# Fitting a nanobody to a Mrr domain-containing protein

How can one binder satisfy a surface that mixes oily side chains, opposite charges and the polar backbone of a loop? That is the problem posed by this site on a restriction endonuclease type IV Mrr domain-containing protein from Bacillota. The binder is a nanobody with three variable loops, CDR1 to CDR3. All structures and binding outcomes here are computational estimates, and none has been measured.

Target sequence: MGTGFFEAGNFYPDYIMWIAEGDKQYITFIDPKGIRMLEKNINNPKINFYKTIKDLEARLQPTCAEKQIVLNSFIISGTPAADACVSYNVKKQEFESRNVLFLEDEDCVEKMMSKLL

Starting nanobody: QVQLQESGGGLVQAGGSLRLSCAASGTFDVILLMGWYRQAPGKEREFVAAIYITGSTNYADSVKGRFTISRDNAKNTVYLQMNSLKPEDTAVYYCAVHELRLGELRLDDYWGQGTQVTVSS

Predicted complex (target, then binder):
Amino acid sequence: MGTGFFEAGNFYPDYIMWIAEGDKQYITFIDPKGIRMLEKNINNPKINFYKTIKDLEARLQPTCAEKQIVLNSFIISGTPAADACVSYNVKKQEFESRNVLFLEDEDCVEKMMSKLL
Amino acid sequence: QVQLQESGGGLVQAGGSLRLSCAASGTFDVILLMGWYRQAPGKEREFVAAIYITGSTNYADSVKGRFTISRDNAKNTVYLQMNSLKPEDTAVYYCAVHELRLGELRLDDYWGQGTQVTVSS
Repeated sequence: MGTGFFEAGNFYPDYIMWIAEGDKQYITFIDPKGIRMLEKNINNPKINFYKTIKDLEARLQPTCAEKQIVLNSFIISGTPAADACVSYNVKKQEFESRNVLFLEDEDCVEKMMSKLL
Repeated sequence: QVQLQESGGGLVQAGGSLRLSCAASGTFDVILLMGWYRQAPGKEREFVAAIYITGSTNYADSVKGRFTISRDNAKNTVYLQMNSLKPEDTAVYYCAVHELRLGELRLDDYWGQGTQVTVSS
């Protein structure tokens, strides 16, 4: 399994991780922004991107190509989970089910990798 | 916005080679992939090759082993080296760029004007 990581383009710093496995190419966007600025709304479009990115994924599959493209998006919060849960009035699982993970967790990277499948 | 400038097409005998170039300019967020499509008369546009932001490549079965896609990041230019050309490779070749606009959560597609490749038998 091959992996890579870099900052892209002339926009604000974001991270892109890629994994080549079999006939699939996994391209994962990792956004380390704080979730406090998302209006304390678990349904904010930036939080929902983990789901809406799959529509973009469907558009990217080249017909008659040897490899398929898998897109994923994660937010890695520097805000502690306890604070985030209070602010949003939701449980930690609500964040994690939406690919919002917490940097404070020792298994943060393991959680991310397991969700990529 | 992204603007694309293609070059390198022409007339070549079967078995010959051509190298297409496509330079991208303008402002952009994430260029997720750059690639080539082609359209022969009376046929639908079909995928040829792509190179992704990661450096990985993807090829249509009909060109695998004969065509090579590559990228010069310093010039934002993608190349298609076409070897062992066949008459069935005759088509208008289009450069494509797929940009992910992170602020808008949107995939924007940009297409070149096309460059004619004609392979005589």

Numbering is sequential along each chain rather than by an antibody scheme. Substitutions are always in the binder, and the residues they touch belong to the target. Each mutant is made from, and compared with, the incumbent, the best design so far.

## CDR3 and a target helix

Problem: Binder H98 rests against target L60. What does H98F do?

Solution: Predicted binding is improved, and this mutant becomes the incumbent. F98 keeps the L60 contact, although binder L102 loses target F11. A nonpolar ring probably suits the neighbouring leucine better than polar histidine does.

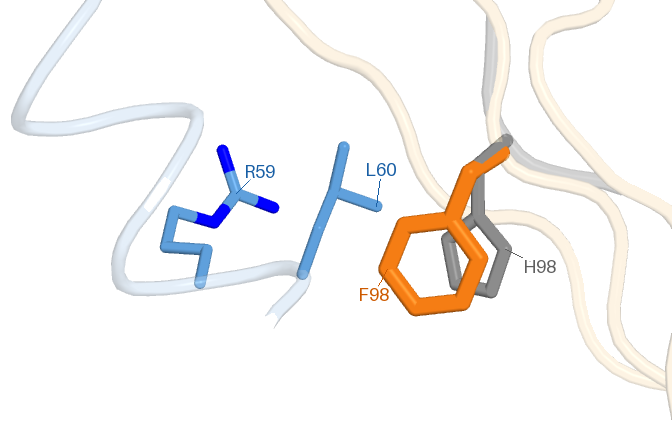
H98F near target R59 and L60, with the old side chain gray, the new one orange and target residues blue. In every panel, a dashed line is a polar contact in that particular model; a bond that most other predictions lack is treated as absent in the text.

## CDR2 and the target loop

Problem: Binder Y52 touches I69, N58 hydrogen-bonds to the backbone of E66 and K67, and CDR3's L102 touches F29. How do Y52I, N58D and L102P fare together?

Solution: Predicted binding is stronger, and all three are kept. I52 lies against Q25 and K67, P102 retains F29, and D58 adds a backbone bond to A65. Aspartate is a good acceptor for backbone NH groups, which may outweigh repulsion from nearby E66, but this mutant cannot apportion the credit.

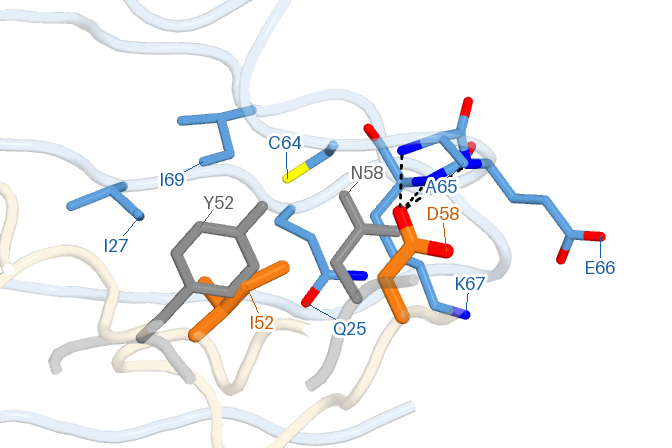
N58D and Y52I with target Q25, A65, E66, K67 and I69.

Problem: Binder I52 now sits against Q25 and K67. What if I52Y alone restores the tyrosine?

Solution: Predicted binding is much weaker, so I52 stays. Tyrosine meets C64, K67 and I69 but not Q25. In this background, the compact branched chain apparently fits better than a large ring.

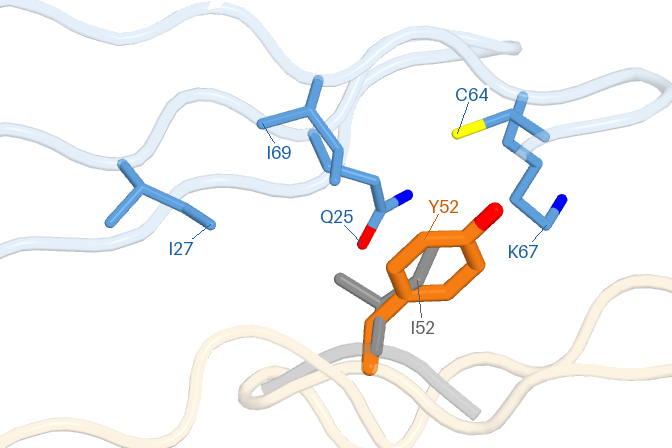
I52Y among target Q25, C64, K67 and I69.

Problem: Binder D58 bonds to the backbone of A65, E66 and K67. What follows from D58W?

Solution: The predicted effect is strongly negative, and D58 remains. Tryptophan touches Q25, C64, K67 and I69, but all the backbone bonds at this position vanish. Extra bulk seems a poor exchange for them.

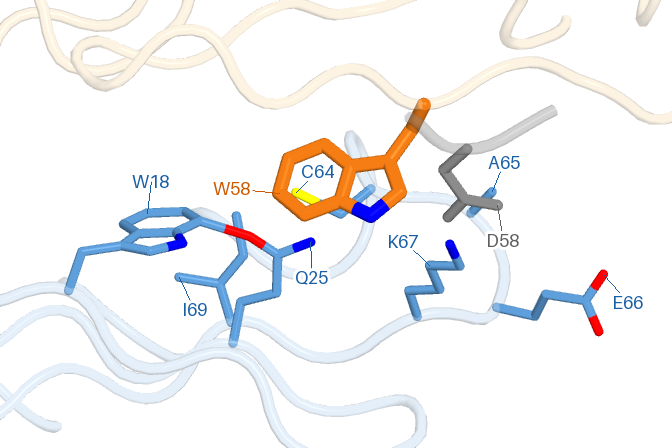
D58W beside target Q25, I69 and the C64–K67 loop.

## The helices, loop and strands

Problem: CDR3's R106 only grazes L56. Does R106F matter?

Solution: Predicted binding is essentially unchanged, and the incumbent stands. Phenylalanine also just brushes L56, suggesting that this side chain is peripheral.

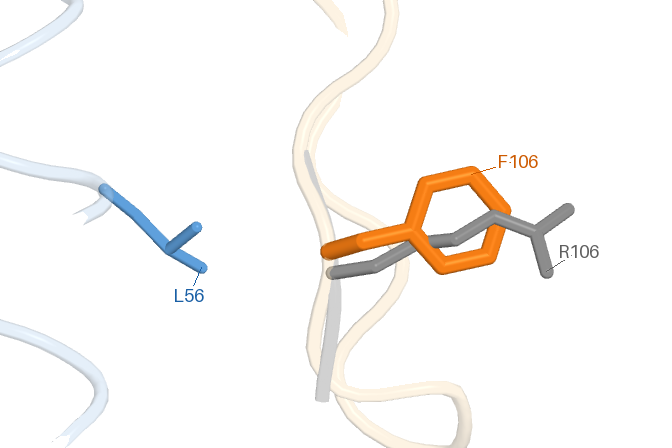
R106F near target L56.

Problem: While bonding to the loop backbone, binder D58 lies close to the like charge of E66. What does reversing its charge with D58K do?

Solution: Predicted binding is sharply reduced, with no reliable placement of the binder, so D58 is retained. Lysine could attract E66, but its side chain cannot accept hydrogen bonds, which probably count for more here.

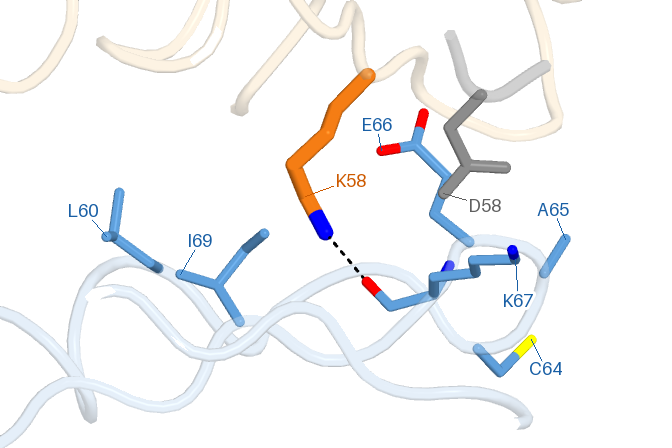
D58K beside target C64, A65, E66 and K67.

Problem: CDR3's L100 leans on F29. How does L100R fare?

Solution: Predicted binding is far weaker, and the mutant is dropped. No dependable complex emerges, plausibly because a charge is costly to bury at this hydrophobic patch.

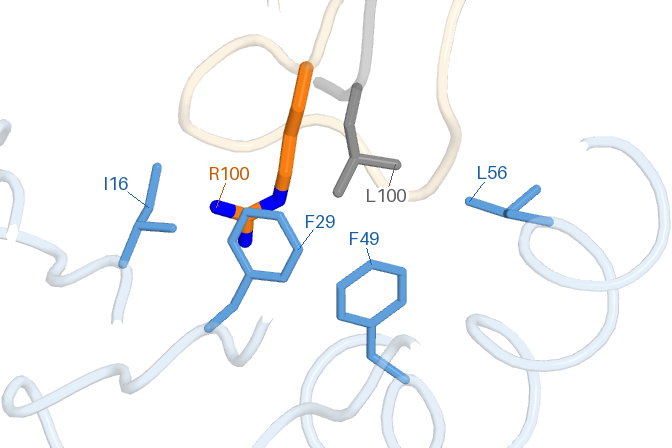
L100R, overlaid on the earlier pose, with target I16, F29, F49 and L56.

## Across the three CDRs

Problem: Binder L33 skims T63, C64 and I69, S56 hydrogen-bonds to Q25, and F98 contacts L60 and T63. What comes of L33S, S56N and F98I?

Solution: The predicted effect is heavily negative, and none is kept. The binder's position becomes uncertain. Shrinking two hydrophobic side chains may loosen the fit, though no single substitution can be blamed.

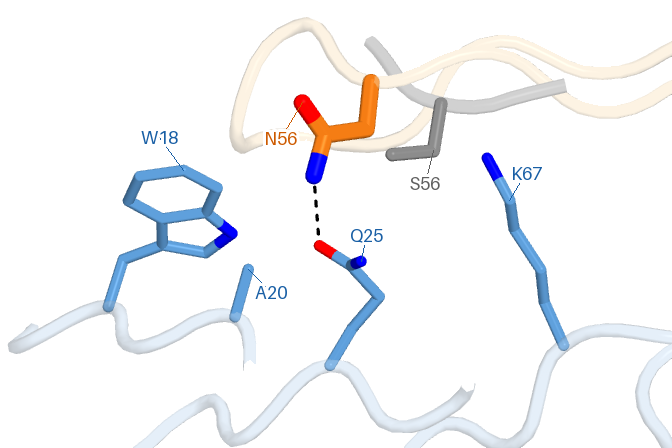
S56N near target W18, A20, Q25 and K67.

Problem: Binder L32 touches I27 and L71, and I52 touches Q25 and K67. L107 lies along L56, R59 and L60, its backbone bonding to R59. What about L32M, I52E and L107D?

Solution: Predicted binding is greatly reduced, and the incumbent holds. The model finds no convincing arrangement. Two acids replacing hydrophobic contacts are a likely, though unseparated, cause.

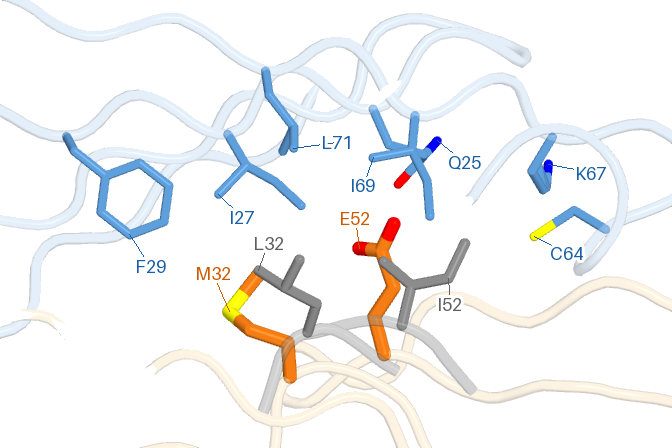
L32M and I52E, overlaid on the earlier pose, with target Q25, I27, K67 and L71.

Problem: Binder T57 and Y59 lightly touch K67 and A65 respectively, while D109 forms a salt bridge with R59. What do T57I, Y59L and D109R do?

Solution: Predicted binding is weaker, and all three are discarded. I57 and L59 remain marginal, while R109 bonds to the backbone of R59 and L60. Losing the salt bridge may be responsible, but binder Y37 and F47 also lose their packing against T63.

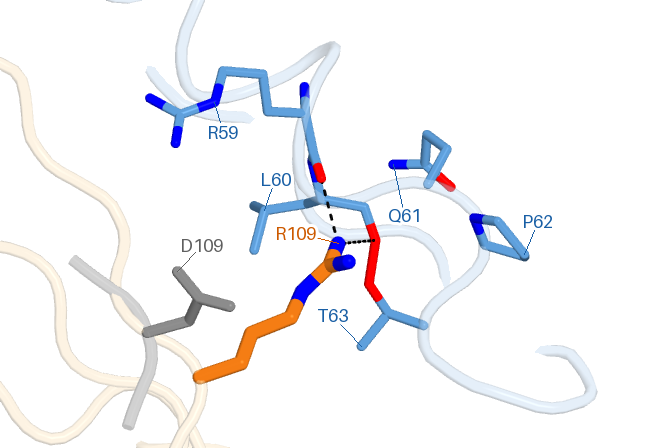
D109R beside target R59 and L60.

Problem: Binder L107 covers L56, R59 and L60 and makes a backbone bond to R59. What is the effect of L107P?

Solution: Predicted binding is much reduced, with no trustworthy pose, so L107 stays. Proline lacks a backbone NH, restricts the loop and has less reach than leucine, any of which could disrupt this contact.

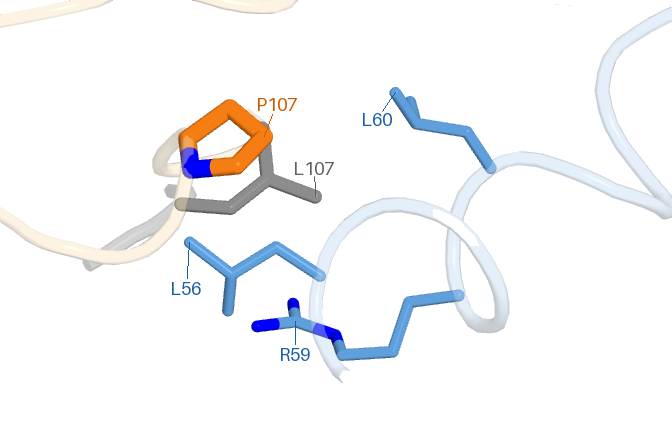
L107P, overlaid on the earlier pose, with target L56, R59 and L60.

Problem: Binder V30 touches I16 and F29, I52 touches Q25 and K67, and D58 bonds to the loop backbone. How do V30I, I52Y and D58N fare?

Solution: The predicted effect is strongly negative, and the mutant is set aside. The binder shifts, putting I30 on F11 and P13 and Y52 on I27 and I69, while N58 bonds only to K67. I52Y is already costly alone, so the other two substitutions' shares are unclear.

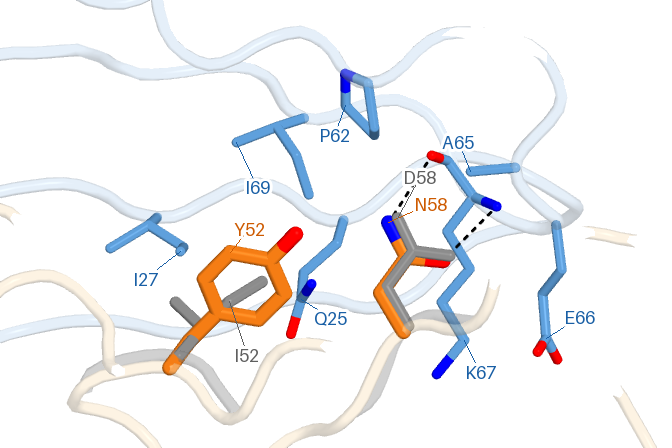
D58N and I52Y, with the old binder overlaid on the new pose, near target I27, E66, K67 and I69.

## In and around the CDR contacts

Problem: CDR3's E99 has no consistent target contact. What does E99D do?

Solution: Predicted binding is improved, making this the incumbent. D99 has no consistent partner either, though binder D29 now meets target F11. The contacts do not clearly explain the gain.

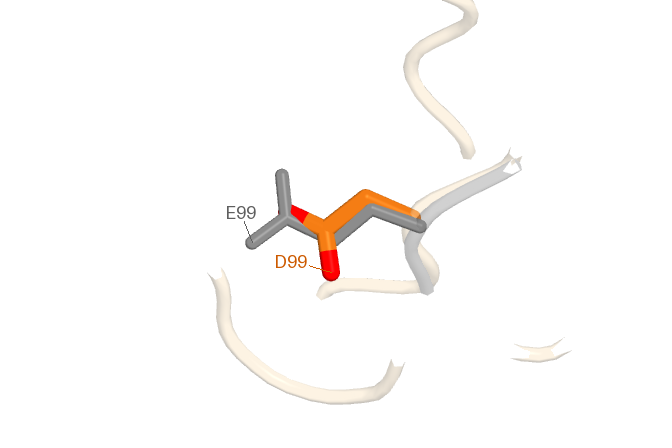
E99D, with no target residue near enough to draw.

Problem: Binder I52 contacts Q25, K67 and I69, S56 bonds to Q25, and D58 holds the loop backbone. What results from I52P, S56N and D58S?

Solution: Predicted binding is far weaker, and none carries forward. P52 scarcely reaches Q25 and I69, and N56 bonds to Q25 through its own backbone. S58 touches E66 and K67 without hydrogen bonds. Lost packing and lost bonds may both contribute.

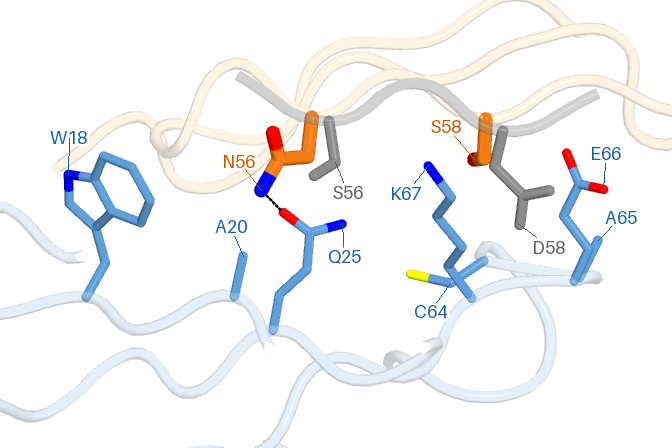
D58S and S56N near target Q25, A65, E66 and K67.

Problem: Binder R106 still only brushes L56. What about R106S?

Solution: Predicted binding is about the same, so R106 remains. Serine makes the same faint contact. With arginine, phenylalanine and serine faring alike, this side chain appears to contribute little.

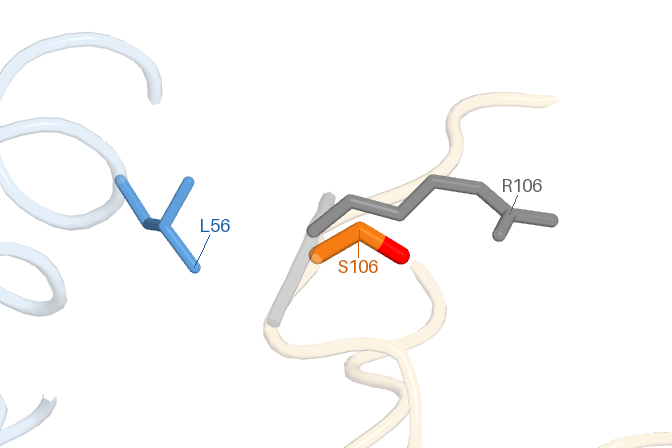
R106S near target L56.

Problem: Binder V30 meets I16 and F29, T54 touches W18 and bonds to Q25, and D58 bonds to the loop backbone. What do V30Y, T54Q and D58Y do?

Solution: Predicted binding is severely reduced, leaving the incumbent in place. No binding geometry is predicted with confidence. All three side chains grow, so crowding is plausible, as is loss of the aspartate's bonds.

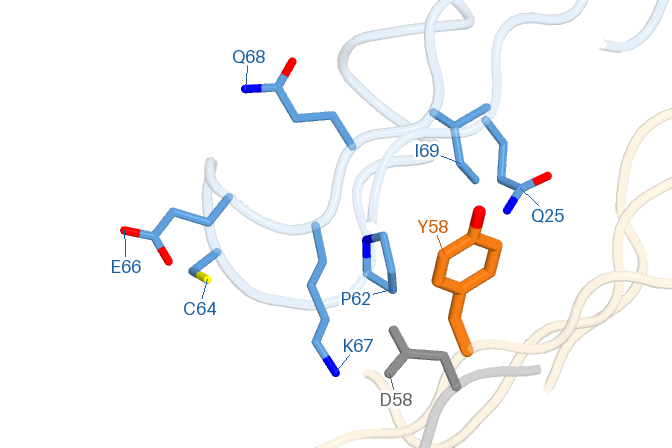
D58Y near target C64, E66, K67 and I69.

Problem: Binder F28 has no regular target contact, L32 touches I27 and L71, and G103 grazes F11 and K46. How do F28L, L32I and G103S fare?

Solution: The predicted effect is positive, and all three are adopted. I32 keeps I27 and trades L71 for I69, while L28 and S103 have no lasting contacts. Isoleucine's branching may suit this hydrophobic surface, but its contribution is not isolated.

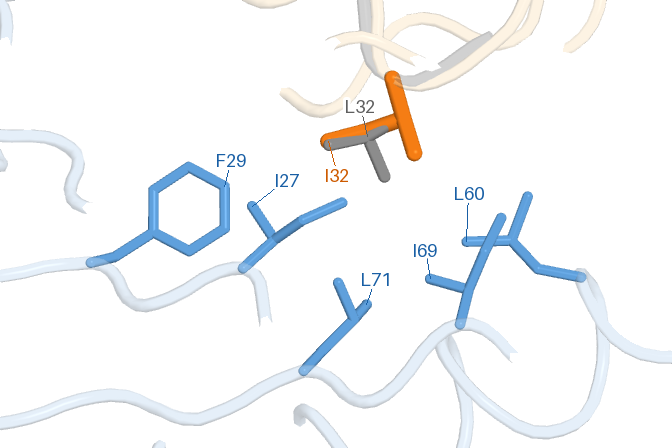
L32I among target I27, F29, L60, I69 and L71.

## The whole interface

This last mutant is the best overall, with a confidently modelled interface and much stronger predicted binding than the start. It carries F28L, L32I, Y52I, N58D, H98F, E99D, L102P and G103S.

Final nanobody: QVQLQESGGGLVQAGGSLRLSCAASGTLDVIILMGWYRQAPGKEREFVAAIIITGSTDYADSVKGRFTISRDNAKNTVYLQMNSLKPEDTAVYYCAVFDLRPSELRLDDYWGQGTQVTVSS

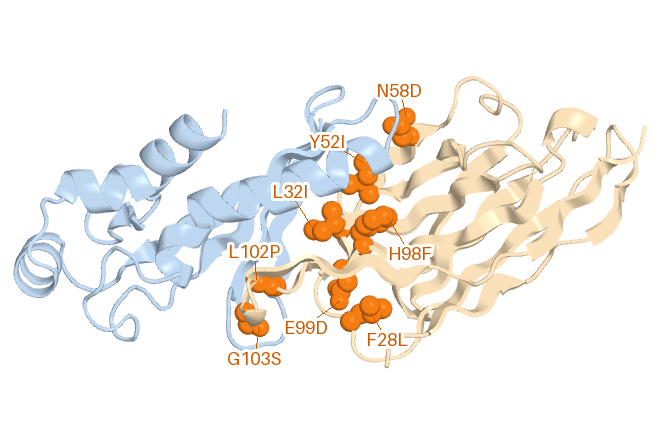
The final complex, with the target pale blue, the binder pale orange and side chains that differ from the start as orange spheres.

The predictions favor hydrophobic coverage of the target's strands and helices. Binder V30, L100 and P102 gather around target F29, I32 and I52 meet I69, and F98 and L107 cover L60. Position 52 prefers isoleucine to tyrosine, and position 98 prefers phenylalanine to histidine.

Among polar contacts, the predictions favor aspartate at binder position 58, facing the backbone of target A65–K67. The best design also keeps binder T54 and S56 bonded to target Q25, and salt bridges from binder D109 to target R59 and binder K64 to target E66, though none of these is tested alone.

Position 106 appears permissive. The predictions argue against a bulky or positive side chain at 58, arginine at 100 and proline at 107, and less directly against acids in place of hydrophobic contacts.